# Substitutions in a nanobody against a bacterial cupin protein

The target was a bacterial cupin type-2 domain-containing protein. Its site combined short stretches of strand with neighbouring loops, presenting a mixture of aromatic and charged side chains.

Target sequence: MKQAINSTGTPMYLTNESEHDYRFGEYGPKYLTKGPRVHFGIVVITPGEAHPCHKHKTQEESFLVLEGECAVYVDGERVLIKQGDYLRCEPGESHLFRNESDKDFKSVFVKAPYSAEKDSVYIDWQPGQPFFKEE

Starting nanobody sequence: QLQLVESGGGLVQAGGSLRLSCTASGSTVFMGWFRQGPGKEREFVAVIEVITGSTYYVDSVKGRFTISRDNAKNTLYLQMNSLKSEDTAVYYCAAIPFRSGPDDYYWGKGTRVTVSS

This is the structural model for those sequences.
Amino acid sequence: MKQAINSTGTPMYLTNESEHDYRFGEYGPKYLTKGPRVHFGIVVITPGEAHPCHKHKTQEESFLVLEGECAVYVDGERVLIKQGDYLRCEPGESHLFRNESDKDFKSVFVKAPYSAEKDSVYIDWQPGQPFFKEE
Amino acid sequence: QLQLVESGGGLVQAGGSLRLSCTASGSTVFMGWFRQGPGKEREFVAVIEVITGSTYYVDSVKGRFTISRDNAKNTLYLQMNSLKSEDTAVYYCAAIPFRSGPDDYYWGKGTRVTVSS
Repeated sequence: MKQAINSTGTPMYLTNESEHDYRFGEYGPKYLTKGPRVHFGIVVITPGEAHPCHKHKTQEESFLVLEGECAVYVDGERVLIKQGDYLRCEPGESHLFRNESDKDFKSVFVKAPYSAEKDSVYIDWQPGQPFFKEE
Repeated sequence: QLQLVESGGGLVQAGGSLRLSCTASGSTVFMGWFRQGPGKEREFVAVIEVITGSTYYVDSVKGRFTISRDNAKNTLYLQMNSLKSEDTAVYYCAAIPFRSGPDDYYWGKGTRVTVSS
């Protein structure tokens, strides 16, 4: 008799986003899965709020915007992303998200490849400051 | 590894005030408070983003609780005013380290708050 398949690393994994918690209650990142080959989640950023600048050492991070819009500073360069947009940040490309609108921003995010240790490096940078890429 | 030490819990009458403190041993990007009431799951209370000072609160504490941080002391505070019996819980300090490490919360051991009627 085969065991029911419903765990990370099995041939199939089904989950609902409502079964997972956002980092800040109802806002911030929420992971639907961590592995086996990617991290996959949903992030919500409320109006006027931001996610701090960071880069990944070995992971790419990509986004598909589900709702609203958000300013993204990629290596200090501002890009506006909106519903339906896809953005990919390469390893080493820093990104800061700031919701400069009056509505919630919601996006899928994917980090690949999977890393058992977090691959992020936070950077003390804010919009309006000079950006110098670390060599 | 990042260490978090809470203090300031105790017994207080409803309507009263209490200030919790949490000292972190290293640099953080987020610091916050969660709480766990009797027979309940741990719930988010408040968080501060260290660089900008931006704050988020759960609705049930807005206007009554204030999260703040003393950068020189690397210490997080939670000022709790107009306390209600529903605020009775163990309060946990939580933080995400600024530099390399898990992109998940480190937790303190907690400090008990009891609100009597």

The target's strands contributed E49 to H51 and S120 to Y122, while its loops supplied R23 to Y27, P52, K118 and D124, among others. Numbering is sequential along each chain and follows no antibody scheme, and every substitution was in the binder. All structures were predicted, and all outcomes were computed from their interfaces rather than measured.

Design 1. The starting design received F to Y at position 30 and D to I at position 103. Binder F30 had rested against target F24 and P52, while D103 had a salt bridge and backbone hydrogen bond to target R23 and a hydrogen bond to target Y122. The pair ranked far lower. No reliable pose emerged, so the contacts could not show whether the added hydroxyl or the lost carboxylate mattered more.

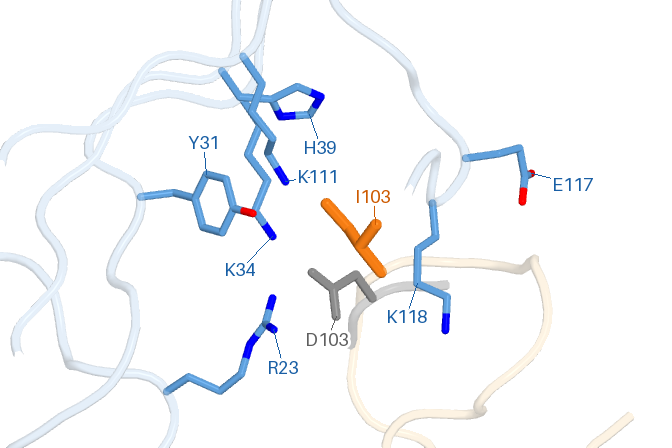
D to I at position 103 near target R23, K111 and K118, with the old side chain gray, the new one orange and target residues blue. In every panel, a dashed line is a polar contact in that particular model; the discussion ignores those that don't recur across predictions.

Design 2. Two tyrosines were replaced, Y to R at position 56 and Y to R at position 105. The first had touched and hydrogen-bonded to target E49, and the second had lain against target R23 and bonded to its backbone. Predicted affinity was much lower than at the start, and the binder could not be placed with confidence. Arginine beside target R23 may have been repelled, but neither substitution was tested alone.

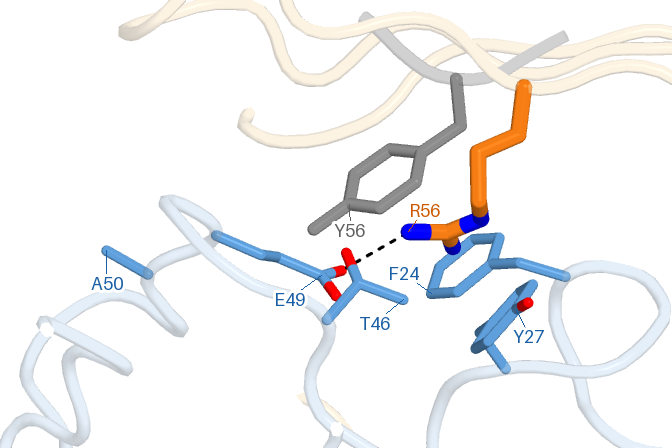
Y to R at position 56, with target F24, Y27 and E49.

Design 3. This design combined S to D at position 54 with P to M at position 97, where the old residues had only grazed target E49 and Y122, respectively. The result was a large predicted loss against the start, with no dependable pose. An acid near target E49 could have been unfavorable, or removing proline could have loosened the binder's third antigen-binding loop (CDR3).

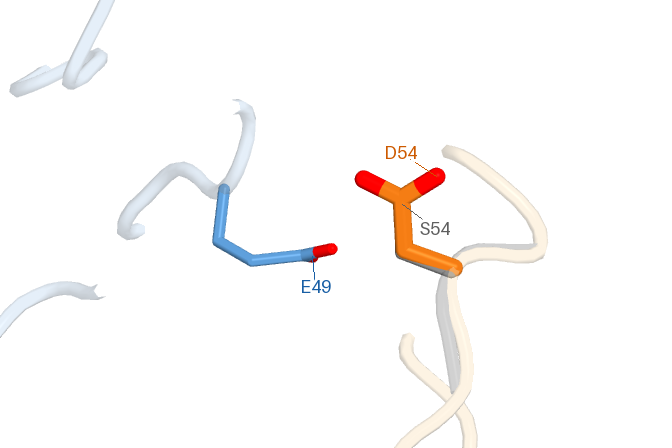
S to D at position 54 beside target E49, with the variant laid onto the earlier pose.

Design 4. The sole substitution was G to R at position 101, whose glycine had brushed target K118. It ranked lower than the start, and its placement was uncertain. A long cation may have been unwelcome near that lysine, or the loop may have needed the backbone freedom of glycine.

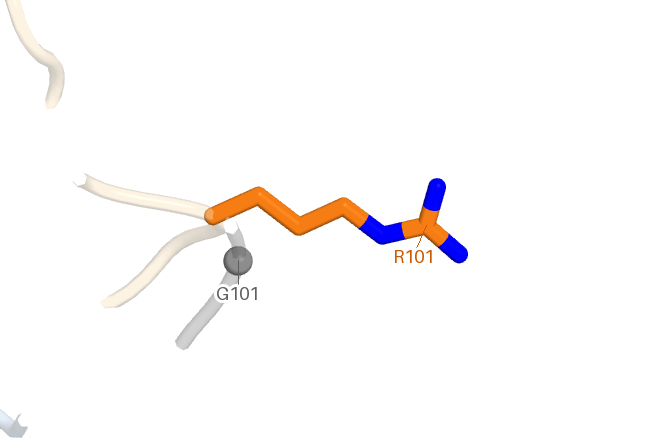
G to R at position 101, with no target residue near enough to draw.

Design 5. T to A at position 28 accompanied F to Y at position 98. Binder T28 had made no consistent contact, whereas F98 had nestled against target Y122, I123 and D124. Together they were predicted to impair binding greatly relative to the start. Without a trustworthy pose, the size of the loss went unexplained.

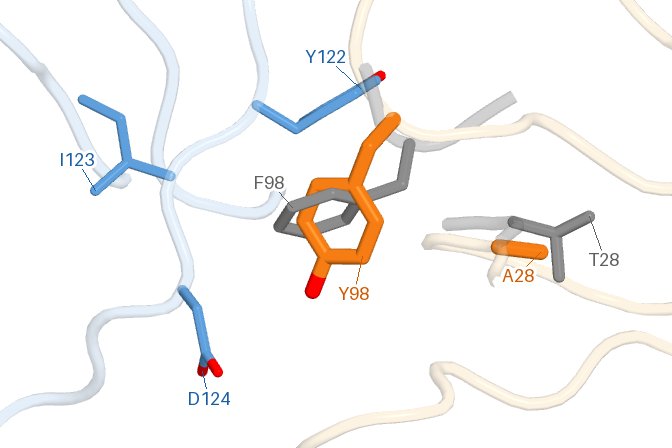
F to Y at position 98 and T to A at position 28, with target Y122, I123 and D124.

Design 6. D to R at position 103 replaced the aspartate that had bonded to target R23 and Y122. Predicted affinity was lower than for the starting design, and the model settled on no clear arrangement. Putting a bulky guanidinium group in place of target R23's salt-bridge partner was a plausible cost in this background.

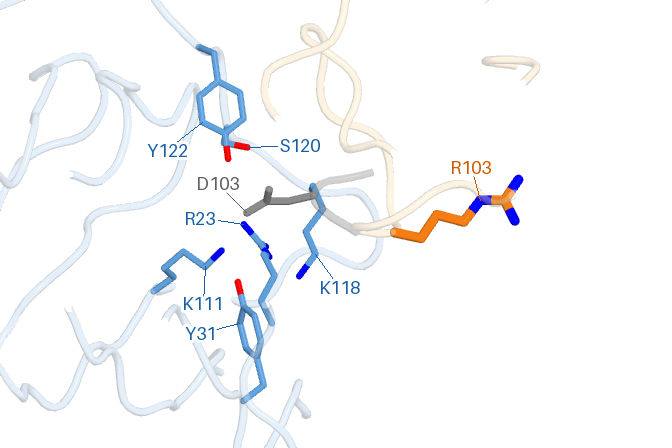
D to R at position 103, laid onto the earlier pose, with target R23, K111 and Y122.

Design 7. I to E at position 96 was paired with F to Y at position 98. Binder I96 had leaned on target R23, and F98 on target Y122 to D124. The ranking was essentially unchanged, so the start remained the best design so far. Binder E96 formed salt bridges with target R23 and K118 and a hydrogen bond to target Y122, while Y98 bonded to the backbone of target D124. However, binder D103 lost its links to target R23, suggesting that polar contacts had been exchanged with little net benefit.

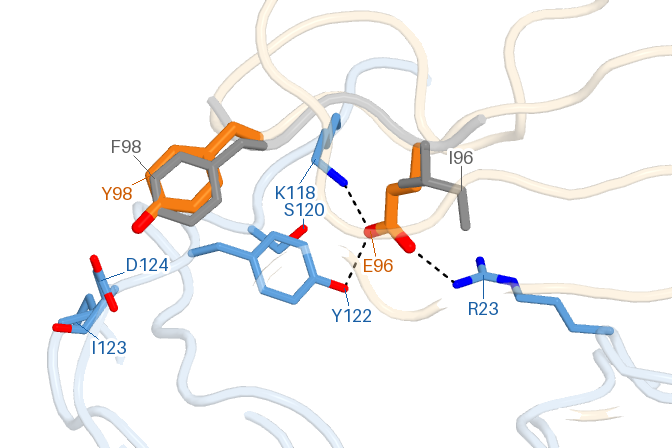
I to E at position 96 and F to Y at position 98, with target R23, K118, Y122 and D124.

Design 8. The substitutions were Y to H at position 56 and R to D at position 99. Binder Y56 had contacted and hydrogen-bonded to target E49, and R99 had lacked a stable partner. This design ranked higher and became the best design so far, carrying both substitutions forward. Binder H56 touched and hydrogen-bonded to both target Y27 and E49, and D99 made a backbone hydrogen bond to target K118. The smaller ring may have fitted better, and removing a positive charge may have eased the approach to the lysine, but their shares could not be separated.

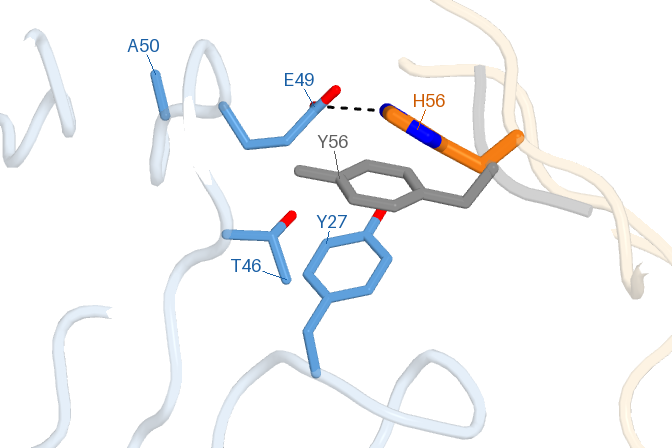
Y to H at position 56, with target Y27, T46 and E49.

Design 9. I to H at position 51 came with P to I at position 97. Binder I51 had sat against target D124, and P97 had lightly touched target K118 and Y122. There was a predicted loss relative to design 8. The pose shifted, the new histidine met and hydrogen-bonded to target Y122, and binder D99 lost its bond to target K118, which I97 only skimmed. Either substitution could have drawn the binder out of position.

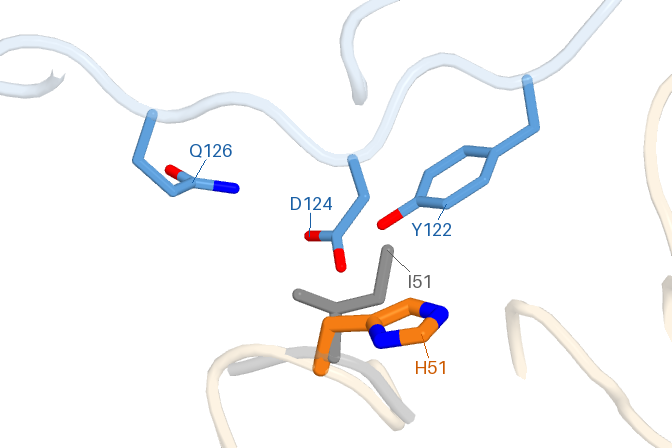
I to H at position 51, with target Y122, D124 and Q126.

Design 10. H to Y at position 56 restored the tyrosine, alongside D to Y at position 104. Binder H56 had bonded to target Y27 and E49, and D104 had formed a salt bridge with target K34. This combination ranked far lower than design 8. Binder Y56 now lay against target F24, Y104 found no lasting contact, and I96 and Y105 lost interactions with target R23. Giving up polar anchors at two places probably rearranged the interface.

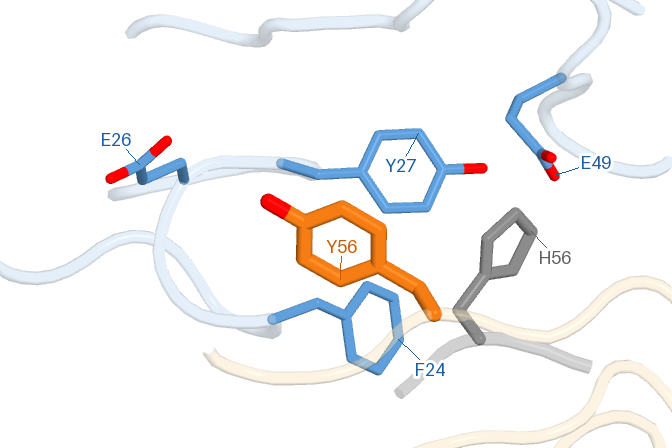
H to Y at position 56, with target F24, Y27 and E49.

Design 11. F to T at position 30 was combined with D to G at position 103. In design 8, binder F30 had covered target F24 and P52, while D103 had bonded to target R23, S120 and Y122 and formed a salt bridge with target K111. The pair was predicted to impair binding. Binder T30 reached only target F24, and G103 kept only the backbone bond to target R23. Either shortened side chain could have accounted for the loss.

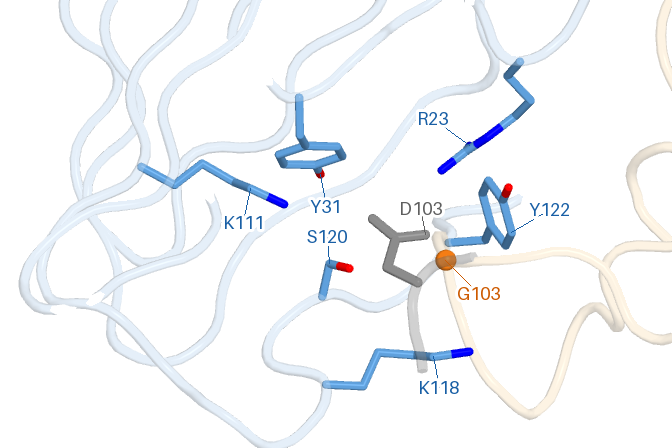
D to G at position 103, with target R23, K111, S120 and Y122.

Design 12. T to E at position 52 joined D to A at position 99. Binder T52 had scarcely reached target Q126, and D99 had made its backbone bond to target K118. Predicted affinity was lower than for design 8. Binder E52 settled against target Q126 and A99 kept the backbone bond, but I51 left target D124 and D103 lost its bond to target S120. The cost may therefore have been indirect.

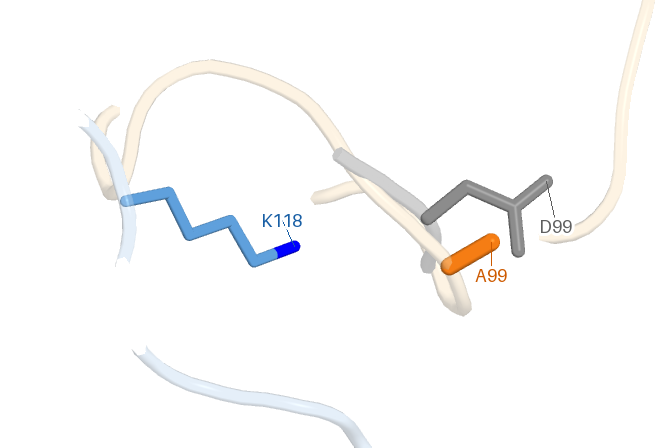
D to A at position 99, with target K118.

Design 13. D to K at position 103 was made alone, replacing the aspartate that had engaged target R23, K111, S120 and Y122. It brought a predicted gain over design 8 and was kept in the new best design so far. Binder K103 merely brushed target K118, and Y105 lost its bond to the backbone of target R23. Elsewhere, binder P97 closed onto target K118, while F98 gained contact with target I123 and a backbone-to-backbone hydrogen bond with target Y122. The benefit probably came from CDR3 reseating along the target strand. Positive charge alone was an unlikely explanation, since arginine here had ranked lower, although in a different background.

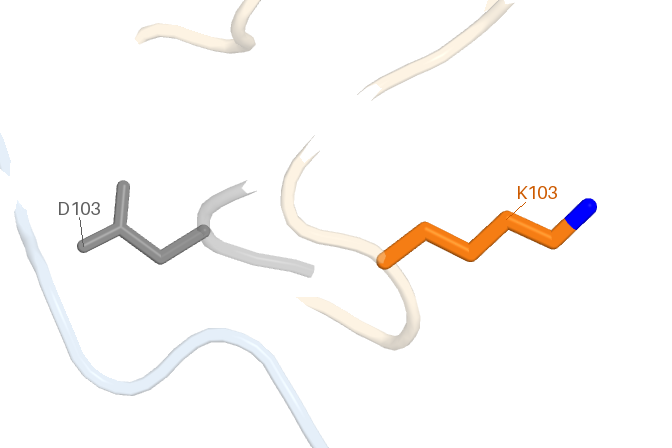
D to K at position 103, with the old binder laid onto the new pose and no target residue near enough to draw.

Design 14. E to Q at position 49 was made with Y to F at position 105. Binder E49 had rested on target P52, and Y105 had touched and hydrogen-bonded to target R23. The pair was predicted to improve binding over design 13, and both were carried forward in the best design so far. Binder Q49 stayed on target P52 and added hydrogen bonds to target Y27, E49 and the backbone of A50, though binder H56 lost its bond to target Y27. Binder F105 remained against target R23. An amide can donate hydrogen bonds and avoids repelling a nearby glutamate, which made Q49 a plausible contributor, but it was not tested separately.

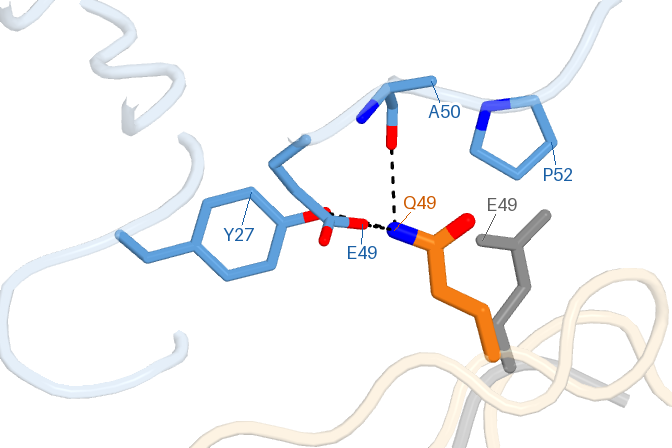
E to Q at binder position 49, with target Y27, E49, A50 and P52.

Design 15. P to E at position 102 replaced a proline that had made glancing contact with target A116, E117 and K118. The design ranked far lower than design 14. Binder E102 bonded to target R23 and H54 and formed a salt bridge with target K111, but lay near the like charge of target E61. Binder P97 and D99 lost their bonds to target K118. The new partners apparently could not make up for displacing the loop.

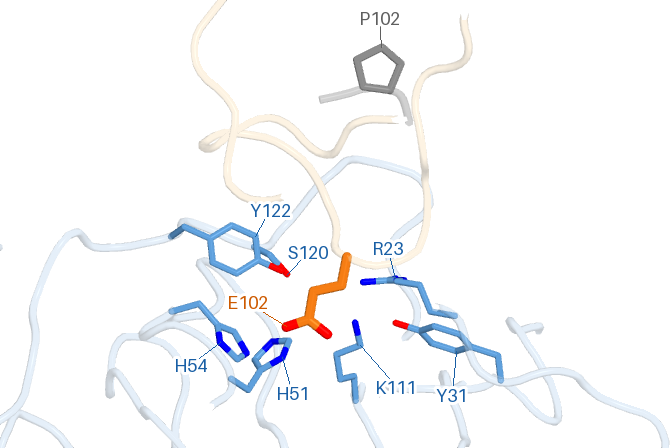
P to E at position 102, with the old binder laid onto the new pose near target R23, H54 and K111.

Design 16. G to D at position 101 was coupled with K to D at position 103. Binder G101 had shared a backbone-to-backbone hydrogen bond with target K118, which K103 had just grazed. Predicted affinity was much lower than for design 14. Binder D103 formed salt bridges with target R23 and K111, but D101 touched target K118 without the backbone bond. Binder P97 and F98 also lost their backbone bonds to target K118 and Y122, respectively. Again, salt bridges seemed to have come at the expense of the loop's alignment.

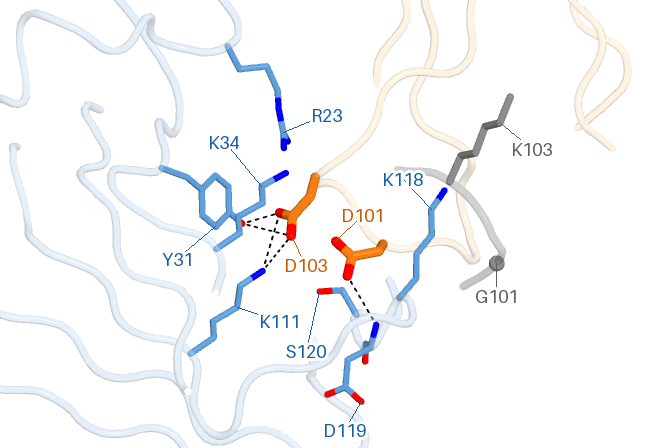
G to D at position 101 and K to D at position 103, with the old binder laid onto the new pose near target R23, K111 and K118.

The best design overall was design 14, which ranked far higher than the start and had a confidently predicted interface. It carried E to Q at position 49, Y to H at position 56, R to D at position 99, D to K at position 103 and Y to F at position 105.

Final nanobody sequence: QLQLVESGGGLVQAGGSLRLSCTASGSTVFMGWFRQGPGKEREFVAVIQVITGSTHYVDSVKGRFTISRDNAKNTLYLQMNSLKSEDTAVYYCAAIPFDSGPKDFYWGKGTRVTVSS

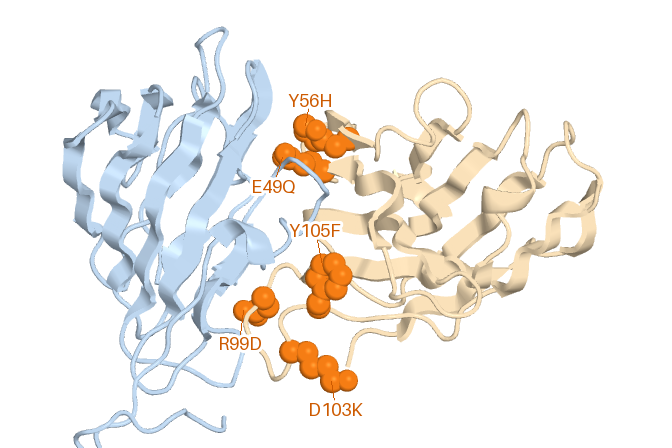
The whole final complex, with the target pale blue, the binder pale orange and side chains that differ from the start as orange spheres.

The predictions favored a binder with nonpolar side chains over target F24 and P52, supplied by V29, F30, F44 and V47, and against target R23, supplied by I96 and F105. Binder I51 lay against target D124. Around target Y27 and E49, they favored uncharged hydrogen-bonding groups, as in binder Q49, S54 and H56. Several of these preferences rested on paired substitutions or on modelled contacts alone.

They also favored a CDR3 whose backbone lay along target K118 to Y122. Binder F98, S100 and G101 paired their backbones with target Y122, S120 and K118, respectively, while binder P97 and D99 also held target K118. The preferred loop had glycine at position 101, proline at 102 and lysine at 103. The predictions argued against replacing that glycine or proline with charged residues, against arginine at 103 or jointly at 56 and 105, and against acidic side chains that gained salt bridges to target R23 or K111 while giving up the loop's backbone hydrogen bonds.